# Reading substitutions at a minibinder's interface with a MaoC-like protein

The target was a bacterial MaoC-like domain-containing protein: MQVQVGTDIPTRVVERVGAAEMKTMAALLHDPNPIHWDSAATRALEMGERVVNQGPINMSYVMNALVSWVGNDPSRLRAITLRFMANVFEGDRVEAGGTVTGLREVNGEQLADCDVWLDVTGGSRALAGTAVVALPS

The starting design was a minibinder of 63 residues: MPRLTEEDRRAVREAFGRPDDPPEIGIAIVLLLMRHGLPIDLANFARFAAEHIEEIRAEIRRL

Here is the predicted structure of the unmutated complex.
């Protein structure tokens, strides 16, 4: 796998953020906040008619773009830090991506430092941050 | 499912300042999946939550 500073991480697209995963996540977390499953709640808060995706799900889109890029080996994702900047709503199309900003060799492993993000198509950058991945040999 | 290590507990404590916040618990779970090299999917999230959510909640609560 040839990687250099400036290499783009292949974009991972979620064509439509679904409501079913939001409901499951809320149940697993015992999250009573209805903005994740009830459009009346988002309307009452003047956020529009669509329900809001949870941060952990948004984060997983970025994490899985990195894991997919390095051969579907989750152990190669070594660190990630993300800032949550805007909401992602049900029905949004989102694009997870990144760019290699540095390369280091540590203990015989080649590590890539990356800027990473999640963008809403036609909208705002929802997440931005950094990650470290171990590149396949 | 792997057991939580002391390093895992420290990572949770260092990441959070608000106990019992469901989104922060969810973020902690996906970070722990990462630390343990587990697939970051709903099935592993659900299993990790079922086994560890109260311990994670307690670590956050100590902050």
């Amino acid at each position: 796998m040839q990687v250099q500073v400036g290499t783009d991480i292949p974009t991972r697209v979620v064509e439509r953020v679904g409501a079913a995963e939001m409901k499951t996540m809320a149940a697993l977390l015992h999250d009573p906040n209805p903005i994740h499953w009830d459009s009346a709640a988002t309307r009452a808060l003047e956020m529009g008619e669509r329900v809001v995706n949870q941060g952990p799900i948004n984060m997983s889109y970025v994490m899985n773009a990195l894991v997919s890029w390095v051969g579907n080996d989750p152990s190669r994702l070594r660190a990630i830090t993300l800032r949550f900047m805007a909401n992602v709503f049900e029905g949004d199309r989102v694009e997870a991506g990144g760019t290699v900003t540095g390369l280091r060799e540590v203990n015989g492993e080649q590590l890539a430092d990356c800027d990473v993000w999640l963008d809403v198509t036609g909208g705002s950058r929802a997440l931005a941050g950094t990650a470290v991945v171990a590149l396949p040999s | 499912m792997p057991r939580l290590t002391e390093e895992d507990r420290r990572a949770v404590r260092e990441a959070f300042g608000r106990p019992d916040d469901p989104p922060e618990i969810g973020i902690a779970i996906v970070l722990l999946l990462m630390r343990h090299g587990l697939p970051i999917d709903l099935a592993n999230f659900a299993r990790f939550a079922a086994e560890h959510i109260e311990e994670i909640r307690a670590e956050i609560r100590r902050l």

The site on the target was largely nonpolar. One helical stretch contributed Glu21, Thr24, Met25, Leu28 and Leu29, and another supplied Pro56, Met59, Ser60, Met63, Asn64 and Val67. The site also took in Pro74, Ser75 and Leu77, and a strand running from Ile80 to Phe84.

Each round compared a variant with the current lead, the best design up to that point. All structures and effects on binding described here were predicted by computer, and none was measured.

## The binder's helices and connecting loops

Round 1 made the substitution I53N in the binder's third helix. The starting design had no reliable pose on the target, so Ile53 had no assignable partners. The predicted effect was negative. The variant could not be placed reliably either, although asparagine's poor fit to helices offered a possible reason.

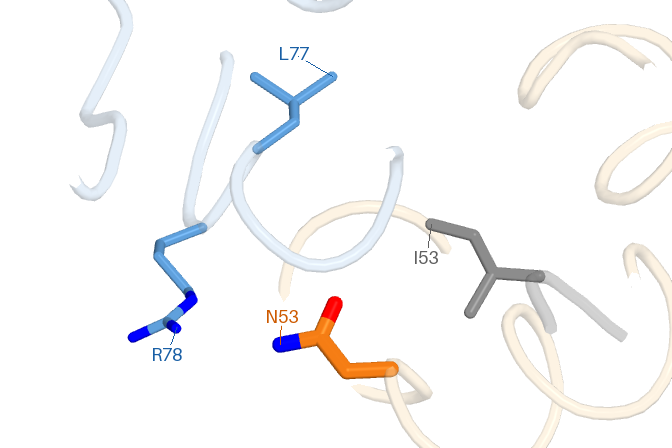
I53N near target Leu77 and Arg78, with the old binder laid onto the new pose, the old side chain in gray, the new one in orange and target residues in blue. Here and below, any dashes link polar atoms that lie close in one sampled model; only those that persist from model to model count as bonds in the text.

Round 2 combined L31Y in the second helix with A46V in the third, enlarging two side chains whose contacts were unknown. The variant was predicted to bind worse. Its placement remained uncertain, and the effects of the two substitutions could not be separated.

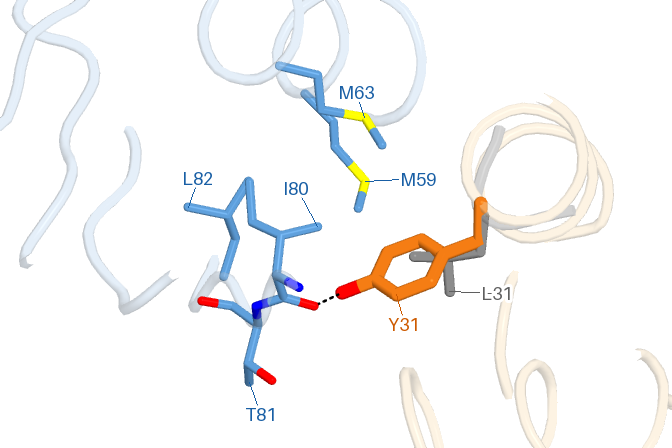
L31Y with target Met59, Met63, Ile80, Thr81 and Leu82.

In round 3, I40W put a bulky aromatic ring in place of a loop isoleucine that had no established partners. The predicted effect was negative. Neither design had a dependable pose, so contacts could not explain the difference.

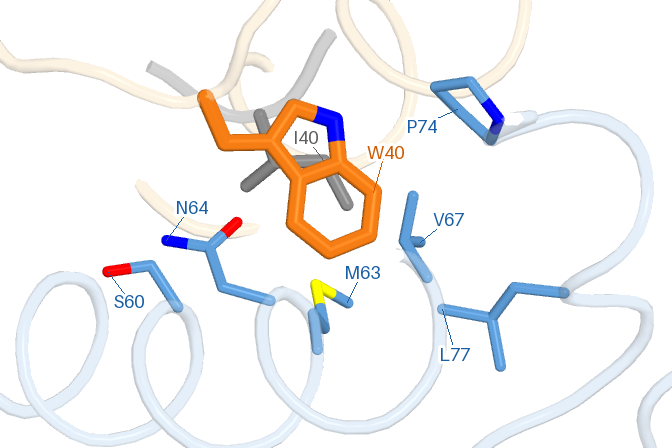
I40W among target Ser60, Met63, Asn64, Val67, Pro74 and Leu77.

Round 4 replaced two loop prolines, also without known contacts, through P22F and P39V. Predicted binding worsened, and the starting design remained the current lead. No clear pose emerged. Proline restrains the backbone, so the loops may have become more flexible.

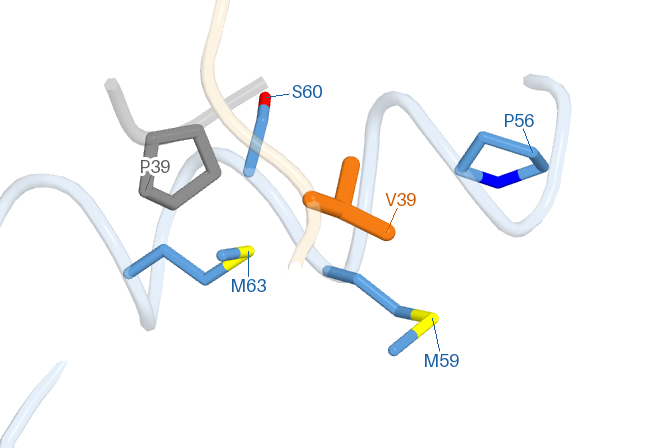
P39V near target Pro56, Met59, Ser60 and Met63, with the old binder laid onto the new pose.

## The second helix at position 34

Round 5 tested M34A, trimming a long side chain with no defined partners to a methyl group. The modelled interface improved greatly, and this variant became the current lead. The binder now had a definite pose, in which Ala34 rested against target Pro74 and formed a backbone-to-backbone hydrogen bond with target Ser75. Such a bond needs the two main chains to come close, and methionine had probably held them apart.

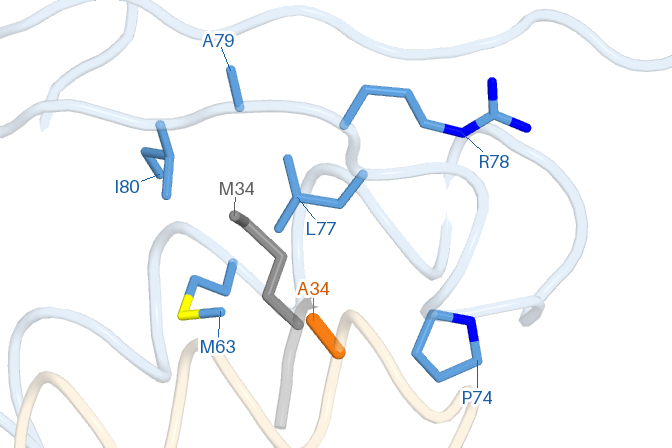
M34A with target Met63, Pro74 and Leu77 through Ile80.

Round 6 tried A34I, putting a branched side chain where alanine met target Pro74 and Ser75. The predicted effect was strongly negative. The binder lost its defined pose, which suggested that isoleucine, like methionine, took up more room than this spot offered.

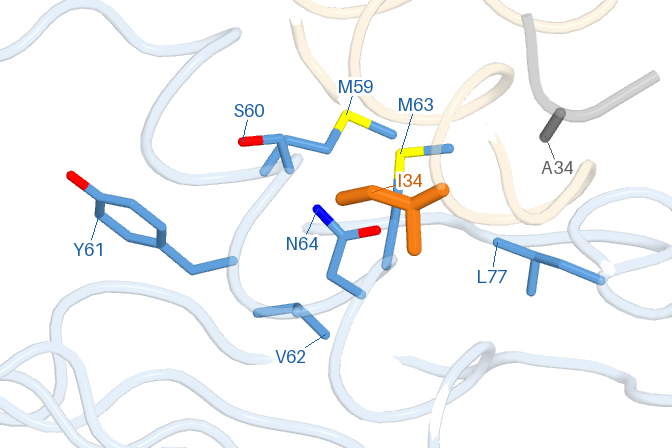
A34I laid onto the earlier design's pose, near target Met59 through Asn64 and Leu77.

## The third helix and the loop before it

Binder Phe45 lay against target Met25, Leu28 and Leu29, and round 7 changed it through F45S. The variant was predicted to bind far worse and could no longer be placed with confidence. A small, polar serine presumably could not cover the hydrophobic patch that the ring had buried.

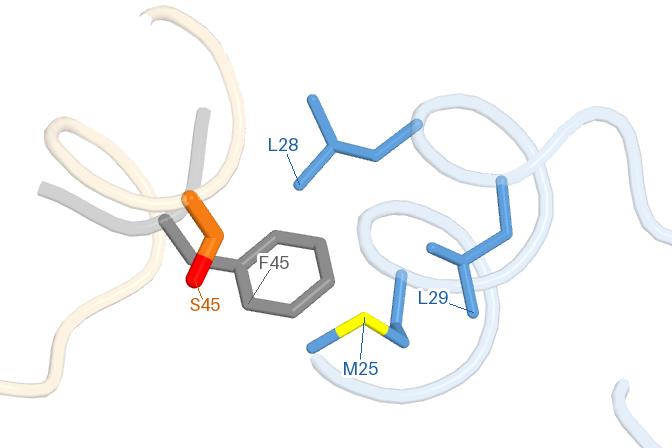
F45S facing target Met25, Leu28 and Leu29.

Round 8 introduced I40R. In the current lead, this loop isoleucine touched target Ser60 and Met63, while its backbone formed a hydrogen bond with target Asn64. The modelled interface deteriorated sharply, leaving no reliable pose. Arginine is long and costly to bury. Taken with the earlier tryptophan result, this suggested a preference for a nonpolar side chain of moderate size.

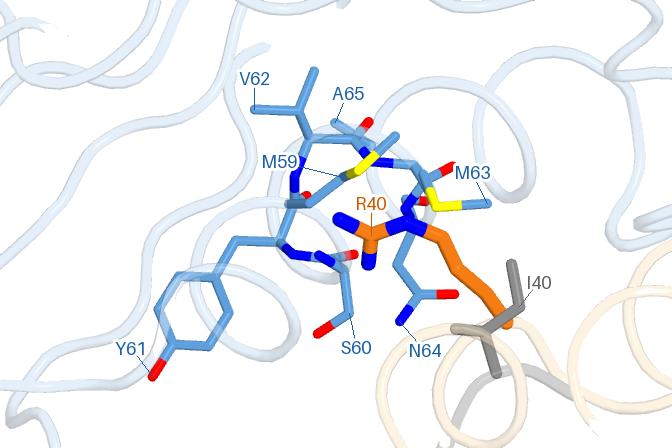
I40R laid onto the earlier design's pose, beside target Met59 through Ala65.

In round 9, A46Y replaced a binder alanine that sat against target Leu28. The predicted effect was large and negative. The pose became uncertain, plausibly because a tyrosine ring could not fit where the binder's helix passed close to the target's.

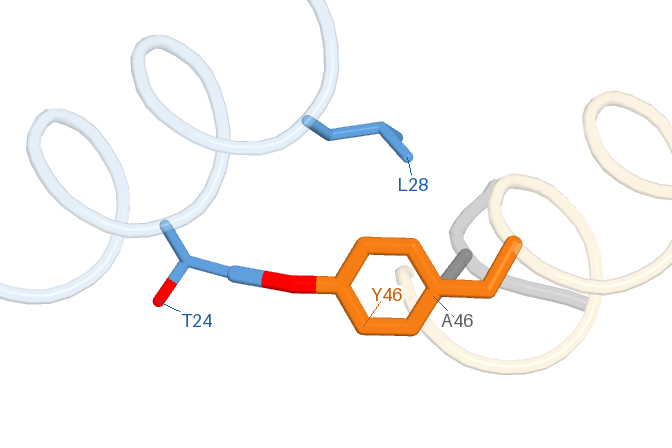
A46Y beside target Thr24 and Leu28.

## From the target's strand to its helices

Round 10 made D21T in a binder loop, where Asp21 had no consistent contact with the target. The modelled interface improved, and D21T joined M34A in the current lead. Thr21 only grazed target Thr81 and Leu82, but its neighbor, binder Pro22, now settled against target Phe84. The benefit may therefore have come from a change in the loop's shape more than from threonine's own contacts.

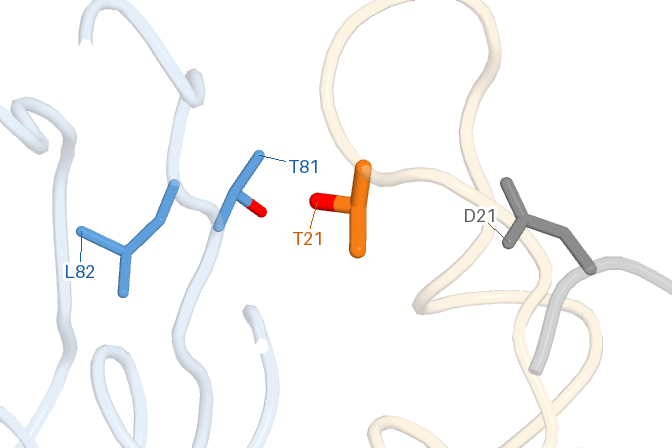
D21T near target Thr81 and Leu82, with the old binder laid onto the new pose.

Round 11 applied A34N to the alanine next to target Pro74 and Ser75. Predicted binding became much worse. Asn34 instead touched target Met63 and Leu77 and formed a hydrogen bond with the backbone of Leu77, while binder Leu42 lost contact with target Glu21. The larger side chain seemed to have shifted the binder, at a cost the new bond did not repay. Methionine, isoleucine and asparagine differ in chemistry, so size was the simplest explanation for all three.

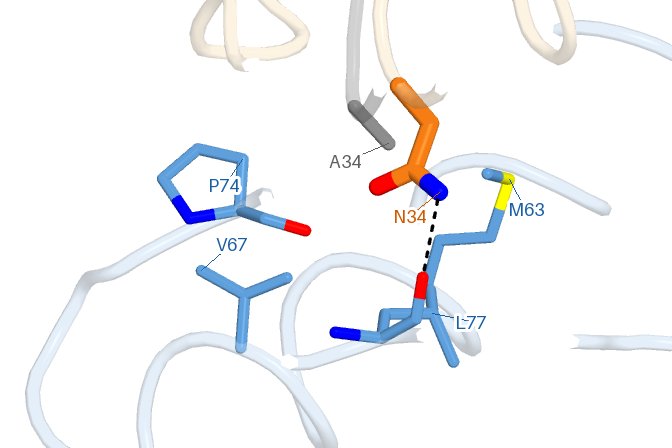
A34N among target Met63, Val67, Pro74 and Leu77.

Round 12 paired E24S with L42A. Binder Glu24 only brushed target Pro56, whereas binder Leu42 leaned on target Glu21 and Thr24. The modelled interface deteriorated greatly. Ser24 kept the faint contact, but Ala42 had no lasting partner, and binder Pro22 parted from target Phe84. Lost leucine packing was a plausible cause, though neither substitution was tested alone.

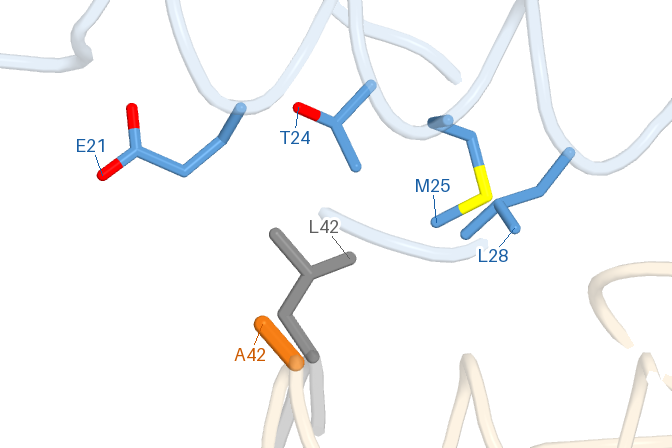
L42A with target Glu21, Thr24, Met25 and Leu28.

In round 13, A46E put an acidic side chain in place of the alanine touching target Leu28. The variant was predicted to bind worse. Glu46 still touched Leu28, so the contacts alone did not explain the decline. A charged group may have been less suited than a methyl group to that nonpolar neighbor.

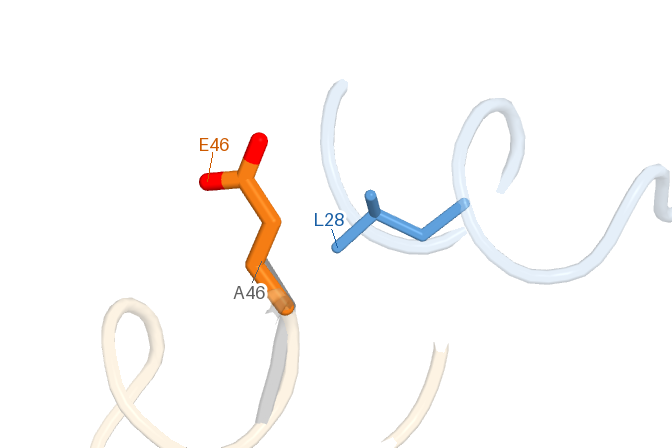
A46E next to target Leu28.

Round 14 tested D20M at a loop aspartate that lay against target Thr81. The predicted effect was strongly negative. Met20 found no stable contact, and binder Pro22 moved from target Phe84 to target Asp31. Aspartate often helps to organize turns, and here it may have held the loop toward the target's strand.

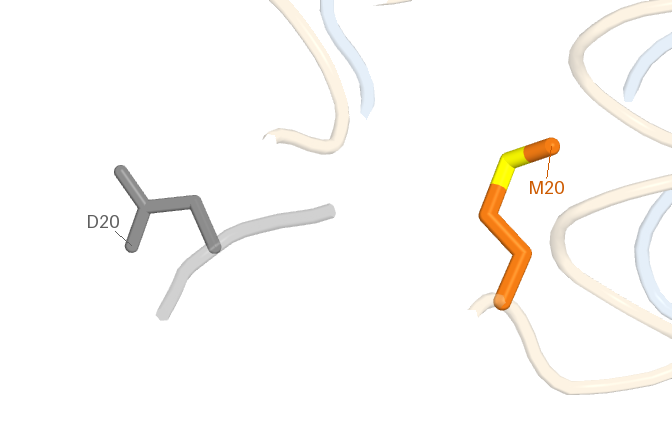
D20M with the old binder laid onto the new pose and no target residue close enough to be drawn.

## Around the target's helical patches

Round 15 combined P22V and F45L. Binder Pro22 had contacted target Phe84, and binder Phe45 had covered target Met25, Leu28 and Leu29. The variant was predicted to bind much worse, and its pose was unresolved. Both replacements were nonpolar, which suggested that shape mattered as well as hydrophobicity. A looser loop, a less well covered patch or both could have been responsible.

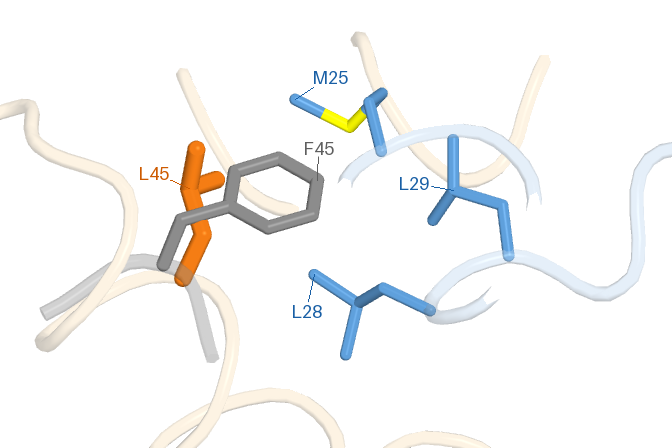
F45L facing target Met25, Leu28 and Leu29.

Round 16 made E24L at the loop glutamate that lightly touched target Pro56. The modelled interface deteriorated severely. Leu24 made no persistent contact, and binder Pro22 again lost target Phe84. That loss had also accompanied the variant containing E24S, so glutamate may have supported the loop's conformation despite contributing little direct contact.

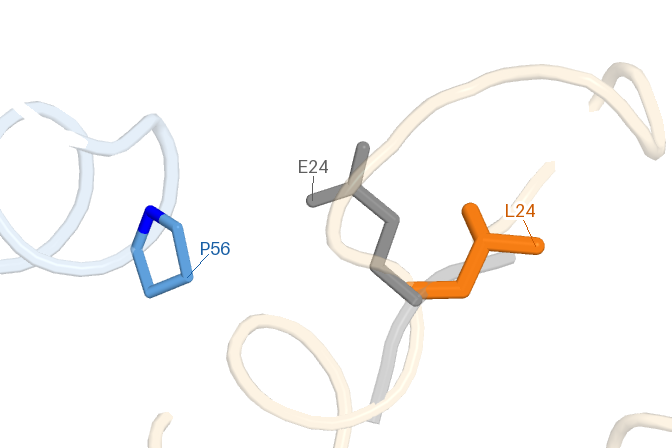
E24L near target Pro56.

In round 17, L38Q was paired with F45W. Binder Leu38 skimmed target Pro74, while binder Phe45 occupied the patch of target Met25, Leu28 and Leu29. The predicted effect was heavily negative, and no trustworthy pose remained. Tryptophan may have been too large for the patch, but the polar glutamine could also have disturbed its loop.

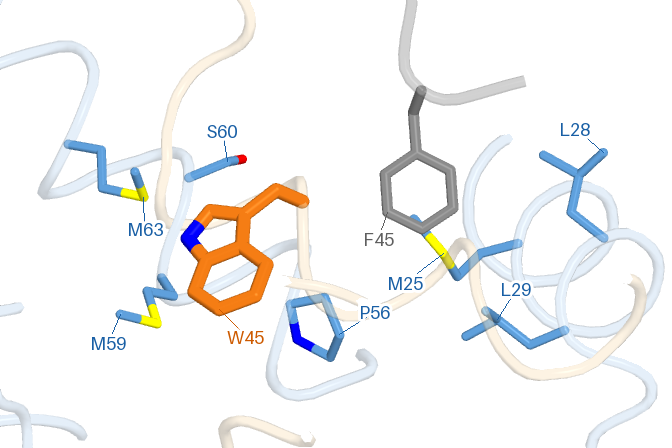
F45W laid onto the earlier design's pose, with target Met25, Leu28, Leu29, Pro56, Met59, Ser60 and Met63.

Round 18 brought together I25V and L38I. Binder Ile25, in the second helix, pressed against target Leu29, and binder Leu38 had its light contact with target Pro74. The variant was predicted to bind better, and both substitutions entered the current lead. Val25 now only grazed Leu29, and Ile38 remained at the fringe of Pro74. Elsewhere, binder Arg57 gained a hydrogen bond to the backbone of target Leu29, while binder Ile40 lost contact with target Ser60. A small resettling of the binder could have explained the gain, which could not be credited to either substitution alone.

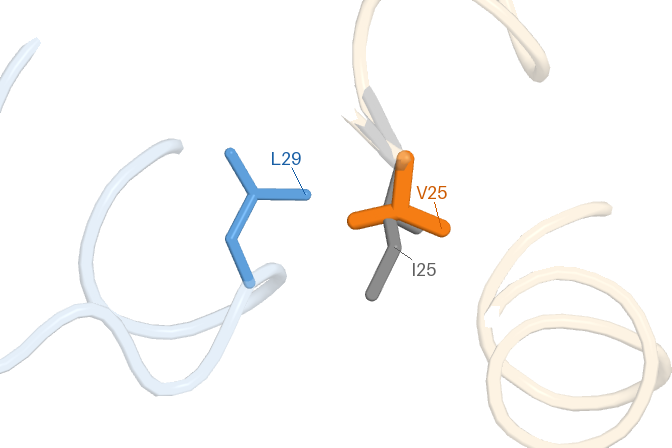
I25V beside target Leu29.

Round 19 tried A46K, placing a basic side chain where alanine met target Leu28. The modelled interface deteriorated greatly. Lys46 retained that contact, so no lost partner accounted for the result. With tyrosine, glutamate and lysine all faring worse than alanine, as had the pair containing valine, limited space was a likelier reason than the sign of the charge.

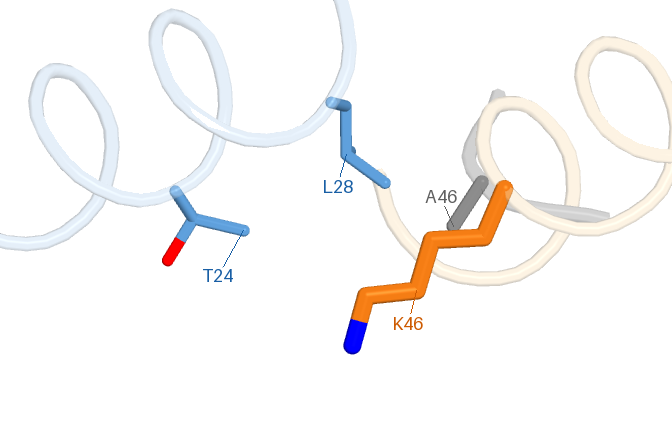
A46K beside target Thr24 and Leu28.

## The interface as a whole

The best design overall carried D21T, I25V, M34A and L38I, had a confidently modelled interface, and was predicted to bind far better than the start: MPRLTEEDRRAVREAFGRPDTPPEVGIAIVLLLARHGIPIDLANFARFAAEHIEEIRAEIRRL

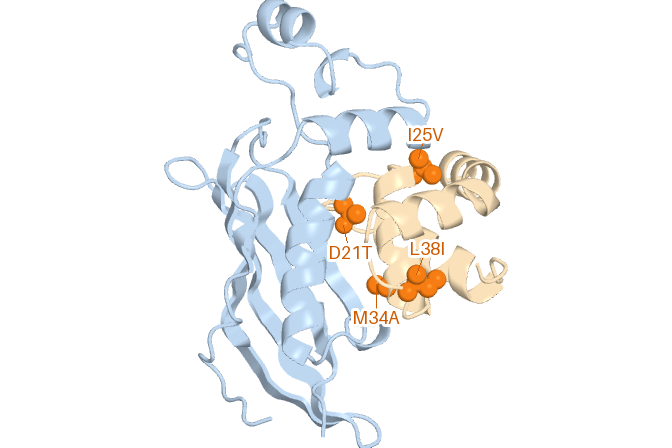
The whole final complex, with the target in pale blue, the binder in pale orange and the side chains that differ from the start as orange spheres.

The predictions favored a closely fitted nonpolar face spanning both helical patches of the target. On one, binder Phe45 covered target Met25, Leu28 and Leu29, flanked by binder Leu42 and Ile53, with binder Arg57 bonding to the target's backbone. On the other, binder Ile27, Val30 and Leu31 gathered around target Met59, and binder Ile40 met target Met63 and Asn64. Phenylalanine at position 45 and medium-sized aliphatic residues around it were the preferred pattern, although the roles of binder Ile27, Val30 and Arg57 rested on modelled contacts alone.

Where the chains came close, the predictions favored alanine, at binder position 34 beside target Pro74 and Ser75 and at position 46 against target Leu28. Along the target's strand, they favored a binder loop with Asp20, Thr21 and Glu24, in which Arg18 and Asp20 reached target Thr81 and Pro22 lay on target Phe84. The changes to avoid, by these predictions, were extra bulk at binder positions 34 and 46, a charged or very large residue at 40, a small polar one at 45, and hydrophobic replacements for the loop's acidic residues at 20 and 24.